How does an antibody hold a surface where charged and greasy groups lie side by side? The target, a DUF2849 domain-containing protein from Alphaproteobacteria, presents arginines and acidic residues among tyrosines and aliphatic side chains. A binder has to cover the nonpolar parts without stranding the polar ones, away from water and with no partner.

The target sequence: MALKIITANKVKNGAVVYLSAEKWSERINDSAVSSSEKEEKKLEEKAKKSVETQVVIDPYLIEVIQKNGNIVPTRYRELIRAKGPTTDPKLKKNN

The starting antibody variable domains: VH: EVQLVESGGGLVQPGGSLRLSCATSGYFSGRYIMHWMRQAPGKGLEWVAGIYPGNGRTSYADSVKGRFTISVDKSKNTLYLQMNSLRAEDTAVYYCARERLGYLSGGPPHIGVWGQGTLVTVSS VL: DIQMTQSPSSLSASVGDRVTITCRASQDISRYLNWYQQKPGKAPKLLIYYANRLQSGVPSRFSGSGSGTDYTLTISSLQPEDFATYYCQQDRLLPLTFGAGTKVEIK

A model of the two together, with the target as the first chain:
């Protein structure tokens, strides 16, 4: 029952990005969500092509939930990577 | 093979400051989160702080928040822990650790690399 | 915070024994549970991650299992080099938290 999306880093600028239907977005809410192994494999195939064409590096699946119309990672490390508001009060950006 | 080497520990009076360093033979990238852990003499392990070098976001245990600052210098491949307002309960061996993010077709993320530690003693 | 309750706090065993250590989380951690080995004066060494994945270079006599809140580390045939303290640790949510440890001693 776990929902999954793919995250990576852009080759050009290192930005944290998420795979949407046909492109990569910095907005996690644009993500294509998989709910089955079949859908996961389709997303992985698209991500592999993006690595081969040097659009992104280091793509991987992460577990998410949908909460109030938002896609929210279930792991602390992916909350740290995501842009925008966080629900974890222990996170702080270090600029 | 990546190695982490801590330095900067020592004896300090309560209220004092120290800066710990963690030199890495690898580089910081969007694939890693860096952590400081500690272990008081004869006690268990405690997480202290973490940083994602990709965007600079940090996190701290409540016991150190406001007193400790984790940072990275990407050009030197070095992780730091600035410790201010030190207390006796901060006495511990401090470890840096590296957490690897997952792979597309590989296993989940894990904290697989630890340094050997540096001792901080806070005593009058 | 997620509390990790580790049992037993210590045990005595002989070379060749099967050893089982348990760890319970105060809430579901979805298999985000790691096991470390620590010998006196040394840094912790990762053995198992994601409940049952063996870290590279770790002997196959170590195995992990569990889901939800309940997790187990098993050493199928204890060797002399396995006398150490073992810690479980969850990495689902901050703060990252450890069990209090299980000291495995020679009988």
């Amino acid at each position: 029952m776990a929902l999954k999306i793919i995250t990576a880093n852009k080759v050009k600028n290192g930005a944290v990005v998420y795979l949407s239907a046909e492109k990569w977005s910095e907005r996690i809410n644009d993500s294509a969500v998989s709910s089955s192994e079949k859908e996961e494999k389709k997303l992985e195939e698209k991500a592999k092509k993006s690595v081969e064409t040097q659009v992104v590096i280091d793509p991987y699946l992460i577990e998410v939930i949908q909460k109030n119309g938002n896609i929210v990672p279930t792991r602390y490390r992916e909350l740290i990577r995501a842009k925008g508001p966080t629900t974890d009060p222990k996170l702080k950006k270090n600029n | 093979e990546v190695q982490l080497v801590e330095s900067g520990g020592g004896l300090v009076q309560p209220g004092g400051s120290l800066r710990l360093s963690c030199a890495t033979s690898g580089y910081f990238s969007g694939r890693y989160i860096m952590h400081w852990m500690r272990q008081a003499p004869g006690k268990g392990l405690e997480w202290v702080a973490g940083i994602y070098p990709g965007n600079g976001r940090t996190s701290y245990a409540d016991s150190v928040k406001g007193r400790f600052t984790i940072s990275v210098d990407k050009s030197k491949n070095t992780l730091y822990l600035q410790m201010n307002s030190l207390r006796a309960e901060d006495t511990a061996v401090y470890y840096c650790a590296r957490e690897r993010l997952g792979y597309l077709s590989g296993g989940p993320p894990h904290i697989g690399v630890w340094g050997q530690g540096t001792l901080v003693t806070v005593s009058s | 915070d997620i509390q990790m309750t580790q049992s037993p706090s210590s045990l005595s065993a002989s070379v060749g024994d099967r050893v089982t250590i348990t760890c319970r989380a105060s809430q579901d951690i979805s298999r985000y549970l790691n096991w470390y080995q620590q010998k006196p004066g040394k840094a912790p060494k990762l053995l198992i991650y994601y409940a049952n994945r063996l870290q590279s270079g770790v002997p196959s006599r170590f195995s992990g299992s569990g889901s939800g809140t309940d997790y187990t580390l098993t050493i199928s045939s204890l060797q002399p080099e396995d006398f150490a303290t073992y810690y479980c640790q969850q990495d689902r949510l901050l703060p990252l938290t450890f069990g209090a440890g299980t000291k495995v001693e020679i009988k």

All structures and effects on binding here come from computation, not experiment. Heavy-chain residues carry H:, light-chain residues carry L:, and target residues have no prefix. Numbering runs sequentially along each chain rather than following an antibody scheme.

In the starting model, H:E99 and L:D91 form salt bridges with R77, and L:D91 also pairs with R75. H:Y52 lies against V16, I80 and R81, while L:L94 and L:L96 meet Y76. Each design is made from the best so far, the incumbent, and compared with it.

Would you expect H:Y103D, in CDR-H3, to improve, impair or maintain binding? It is predicted to maintain it. The tyrosine only grazes P59 and Y60, and the aspartate only grazes Y60. Elsewhere, H:L104 gains contact with Y60, while L:D91 lets go of R75 and H:R57 leaves K93. A side chain so peripheral can apparently trade a ring for a charge at little net cost. The starting design remains the incumbent.

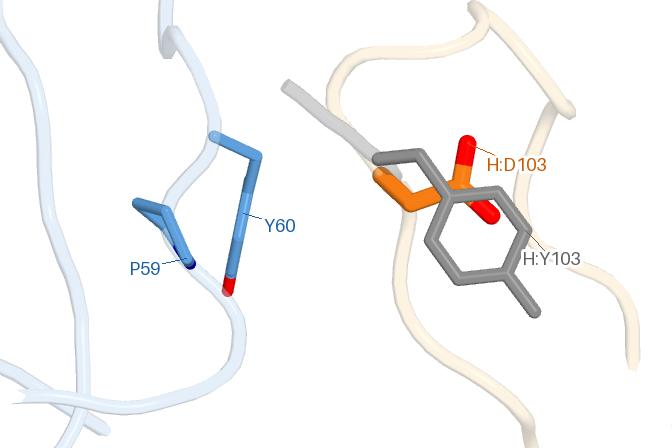
H:Y103D beside P59 and Y60, with the old side chain gray, the new one orange and the target's residues blue. Only one of the repeated predictions is pictured each time, with dashes for its possible hydrogen bonds; the text counts only contacts that most of the models share.

In what direction, if any, would H:T58E in CDR-H2 move binding? Essentially none, by the prediction. The threonine hydrogen-bonds to the backbone of K92 and rests against N94, whereas the glutamate finds no lasting partner. H:R57 also loses K93. These contacts with the target's C-terminal tail seem to contribute little, and the mutation is dropped.

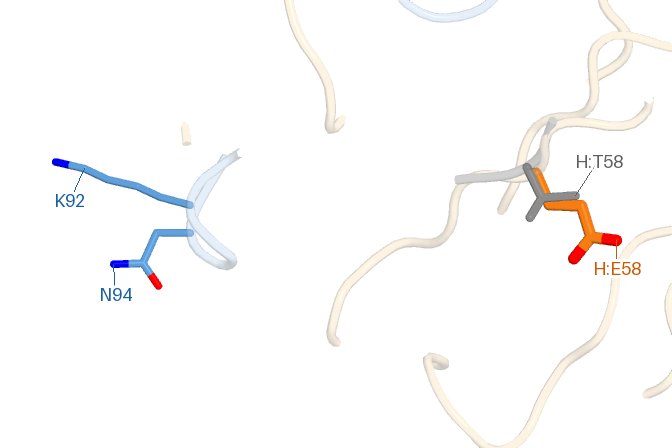
H:T58E with the target's K92 and N94.

Is there a binding penalty from H:N55H, in the same loop? None is predicted, and no bonus either. The asparagine hydrogen-bonds to the backbone of I80. Histidine keeps that bond, adds one to the backbone of R81 and leans on that residue, although H:Y52 loses touch with I80. Both side chains can donate hydrogen bonds, which may make them interchangeable here. The incumbent stays.

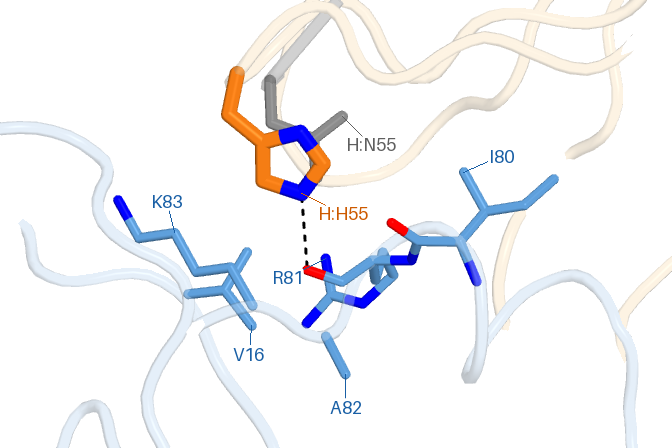
H:N55H among the target's V16, I80, R81, A82 and K83.

Does H:P108G, in CDR-H3, strengthen binding, weaken it or leave it alone? It strengthens predicted binding. Neither proline nor glycine makes a persistent contact with the target, so the contacts do not explain the gain. Proline restricts the backbone and glycine frees it, which might let the loop settle more comfortably. This design becomes the incumbent.

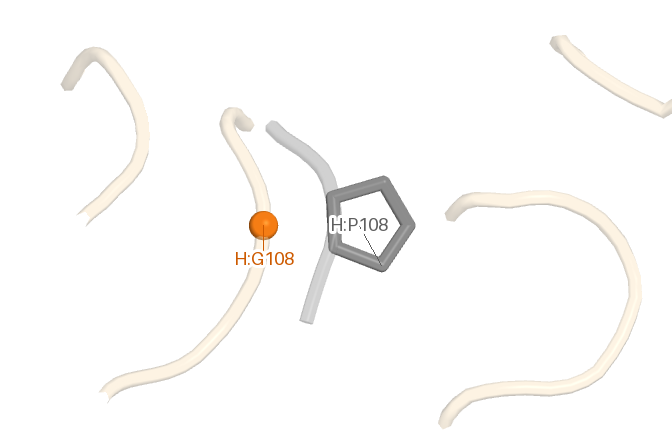
H:P108G, with no target residue near enough to be drawn.

Which way does binding go with H:G30S, in CDR-H1? In the model it stays about where it is. The glycine's backbone hydrogen-bonds to R81, while the serine bonds to N9 instead. One polar contact replaces another, plausibly an even trade, and the incumbent keeps its glycine.

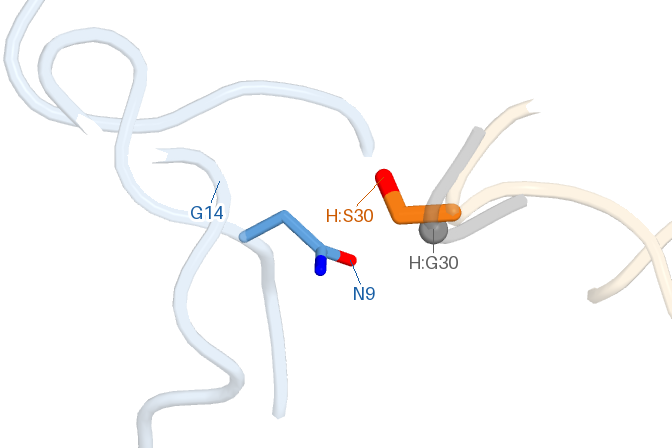
H:G30S near the target's N9 and G14.

Does H:Y52F, in CDR-H2, cost any binding? Yes, there is a predicted penalty. Phenylalanine covers V16, I80 and R81 as tyrosine does, but it has no hydroxyl to hydrogen-bond with R81. A new bond from the backbone of H:G30 to N9 appears not to compensate. In this pose, the hydroxyl seems to earn its place, and tyrosine stays.

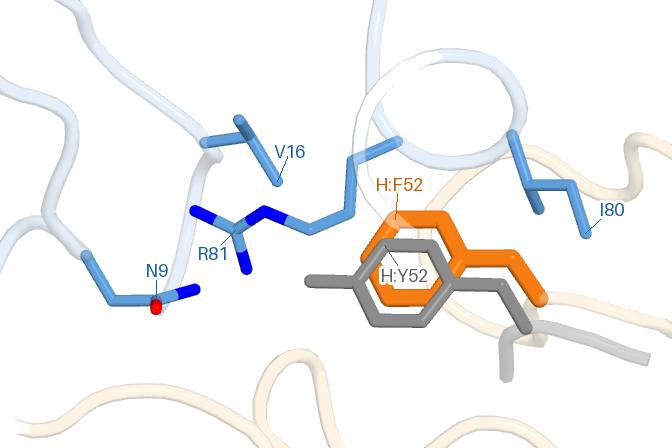
H:Y52F with the target's N9, V16, I80 and R81.

What is your estimate for H:N55D: better binding, worse or the same? The prediction is worse. In the incumbent, the asparagine hydrogen-bonds to the backbone of I80 and R81. The aspartate variant cannot be placed reliably on the target, so its contacts are unknown. Unlike asparagine and histidine, a charged aspartate cannot donate a hydrogen bond, and it may be repelled by the backbone carbonyls at this helix end. The mutation is dropped.

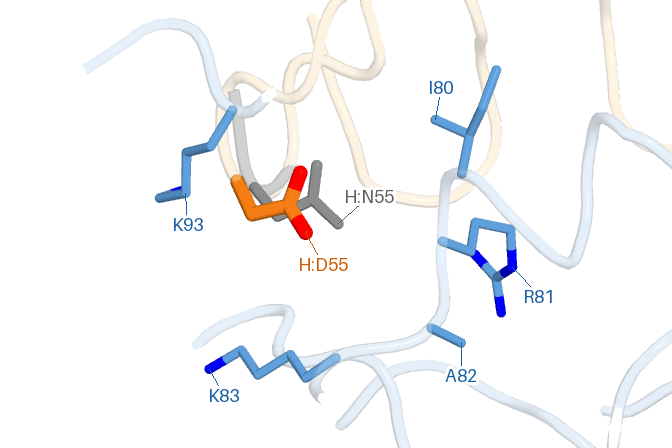
H:N55D laid onto the earlier design's pose, near the target's I80, R81, A82, K83 and K93.

Would H:I51L, in CDR-H2, push binding up or down? Computed binding hardly moves. The isoleucine has no regular target partner, and the leucine merely brushes N94. Exchanging similar nonpolar side chains at the fringe of the interface probably changes little that the target can feel. The incumbent is unchanged.

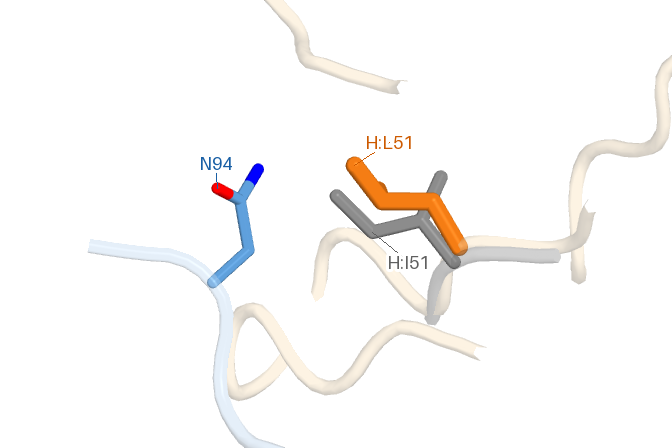
H:I51L beside the target's N94.

Is there a price for combining H:G30S in CDR-H1 with H:S59G in CDR-H2? Yes, predicted binding falls. H:S30 again trades the backbone bond to R81 for a bond to N9. H:S59 skims I80 and L91, its glycine replacement skims K90, L91 and K92, and L:L94 gains contact with L91. Since H:G30S alone is neutral, suspicion falls on H:S59G or on the pairing, perhaps through a loosened CDR-H2. Neither mutation is kept.

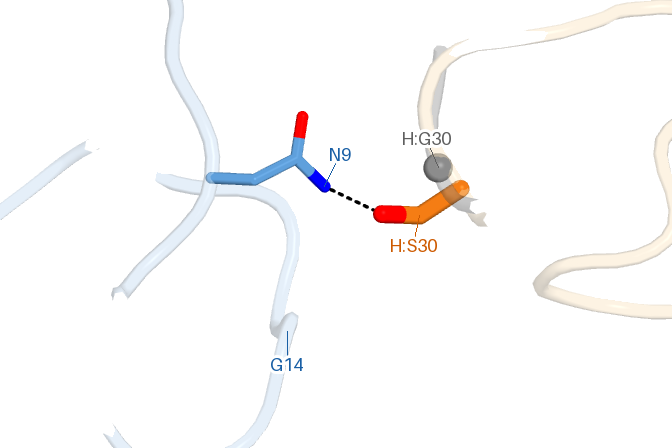
H:G30S, one mutation of the pair, with the target's N9 and G14.

Do H:R31K in CDR-H1 and L:L94F in CDR-L3 together improve, impair or maintain binding? They are predicted to improve it. Lysine preserves the arginine's salt bridge to D58 and also reaches Y60. Where leucine meets only Y76, phenylalanine spreads across Y76, R77 and I80, a surface that plausibly suits a broad, flat ring.

The pose shifts as well. H:Y103 forms a backbone hydrogen bond with L61, H:S105 bonds to E44 and L:Y32 to E63. Meanwhile H:Y52 loses I80, H:R57 loses its bond to A82 and H:E99 its bond to Y76. The credit cannot be divided between the mutations, and both enter the new incumbent.

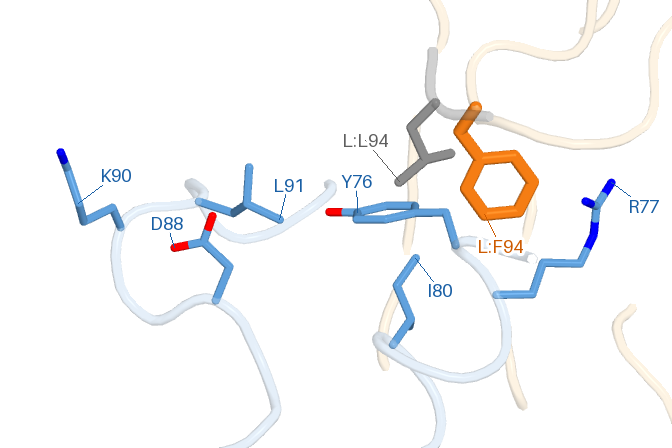
L:L94F, one mutation of the pair, with the target's Y76, R77, I80, D88, K90 and L91.

Where does H:L104V, in CDR-H3, take binding? Nowhere much, according to the model. The leucine nestles among I6, E44, K48, P59 and Y60, and the shorter valine holds none of them. The pose shifts, with H:G30 bonding to D58 and H:Y52 engaging R77. Their hydrogen bonds to R81 disappear, as does the H:K31 salt bridge. The rearrangement may offset the losses, but the contacts do not readily explain so even a result. Leucine stays.

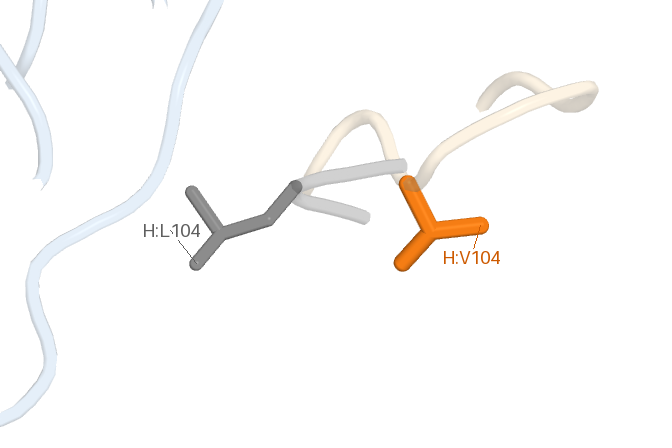
H:L104V, with the old binder laid onto the new pose and no target residue close enough to be drawn.

Any binding penalty from L:F94Y? Yes, the model predicts one. Tyrosine touches Y76, R77 and I80 just as phenylalanine does, but its hydroxyl gains no hydrogen bond. H:R57 picks up bonds to the backbone of I80 and A82, while the links from H:N55 to R81, H:Y103 to L61 and H:S105 to E44 are lost. An unpartnered polar group may sit poorly on this patch and disturb the wider fit. The incumbent stands.

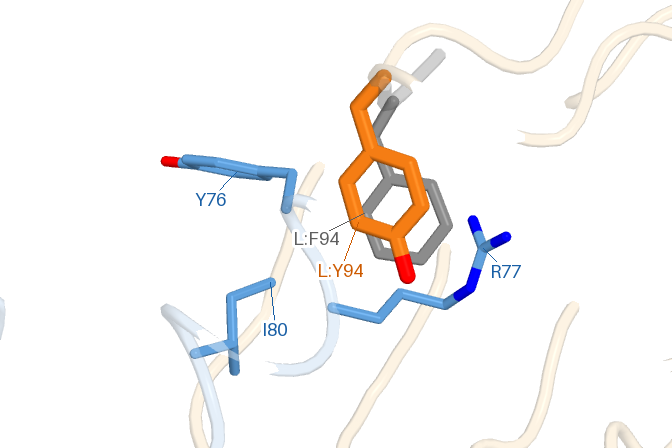
L:F94Y against the target's Y76, R77 and I80.

Is L:F94M likely to help binding, hurt it or make no difference? It is predicted to hurt it badly. Methionine retains Y76 but gives up R77 and I80, and the pose shifts. H:K31 separates from D58 and H:E99 loses its salt bridge to R75, despite some new contacts, such as H:Y52 with I80. Being nonpolar is apparently not enough, since a flexible chain, like the earlier leucine, does not span what the ring spans. Phenylalanine stays.

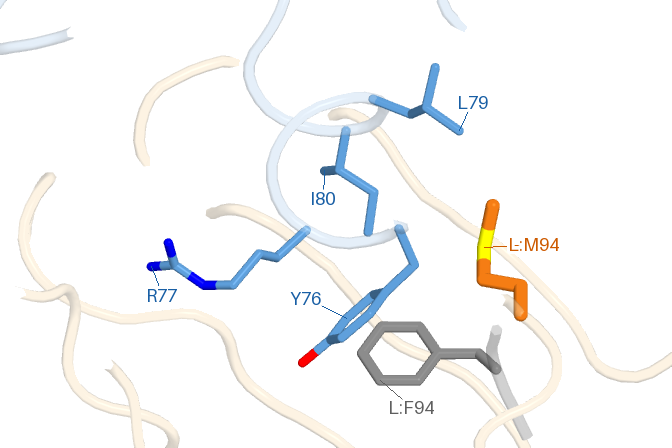
L:F94M with the target's Y76, R77, L79 and I80.

In what direction would H:P109L in CDR-H3, together with L:R92A in CDR-L3, move binding? Sharply downward, in the prediction. The proline lies against R75, whereas leucine turns to R77. Alanine keeps the backbone hydrogen bond with Y76 but lacks the arginine's bond to the backbone of T74. The pose shifts, breaking the bonds from H:Y103 to L61, H:S105 to E44 and L:Y50 to E63, while those to A82 and Y76 from H:R57 and H:E99 return. Disturbing the fit around R75 may be the cause, but neither mutation can be blamed alone. Both are dropped.

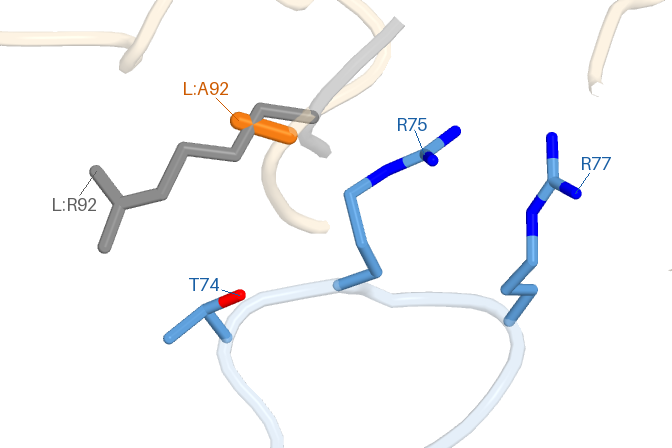
L:R92A, one mutation of the pair, with the target's T74, R75 and R77.

Does H:Y52F carry a binding penalty when the incumbent includes H:R31K and L:L94F? None; it brings a predicted bonus. Here the tyrosine's contact and hydrogen bond are with R81 alone, while phenylalanine lies across R77, I80 and R81. The backbones of H:N55 and H:G56 gain bonds to T86. H:G30 switches from R81 to D58, and H:K31 loses its salt bridge there.

Earlier, this mutation removed a hydrogen bond without widening the ring's coverage. In the shifted pose it does widen it, which may explain the reversal. This design becomes the incumbent.

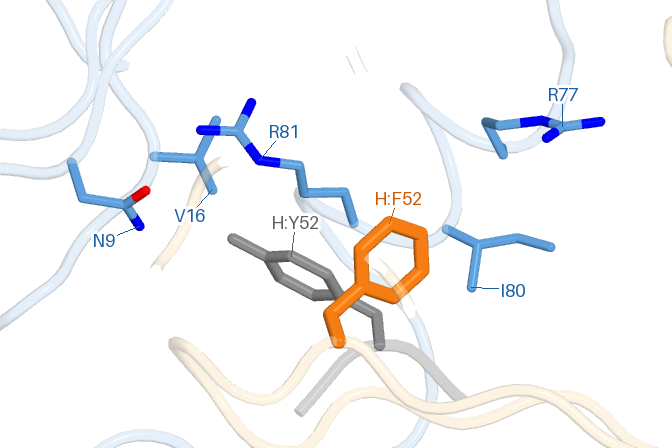
H:Y52F with the target's N9, V16, R77, I80 and R81.

Which design is best overall? The one carrying H:R31K, H:Y52F, H:P108G and L:L94F. Its predicted binding is far better than the starting design's, though the modelled interface is only moderately certain.

Its sequence: VH: EVQLVESGGGLVQPGGSLRLSCATSGYFSGKYIMHWMRQAPGKGLEWVAGIFPGNGRTSYADSVKGRFTISVDKSKNTLYLQMNSLRAEDTAVYYCARERLGYLSGGGPHIGVWGQGTLVTVSS VL: DIQMTQSPSSLSASVGDRVTITCRASQDISRYLNWYQQKPGKAPKLLIYYANRLQSGVPSRFSGSGSGTDYTLTISSLQPEDFATYYCQQDRLFPLTFGAGTKVEIK

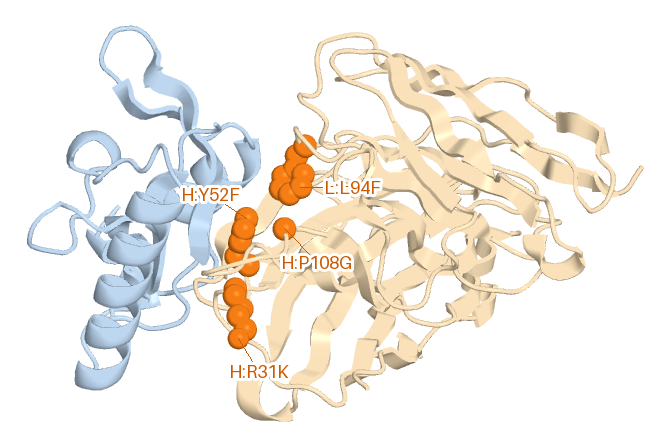
The whole final complex, with the target pale blue, the binder pale orange and the side chains that differ from the start as orange spheres.

What does this target want from a binder? The predictions favor an interface centered on the stretch from R75 to R81. Acidic side chains at H:99 and L:91 pair with R75 and R77, though neither position is varied here. Phenylalanine at L:94 covers R77 and I80, and phenylalanine at H:52 joins it, but is favored only with H:R31K and L:L94F present. H:55 suits a hydrogen-bond donor facing the target's backbone, and H:108 does better as glycine than as proline. Peripheral positions, including H:51, H:58, H:103 and even the well-connected H:104, tolerate the substitutions tried.

The predictions argue against aspartate at H:55, tyrosine or especially methionine at L:94, and the pairings of H:G30S with H:S59G and H:P109L with L:R92A. They also favor retesting a rejected mutation once the pose has moved.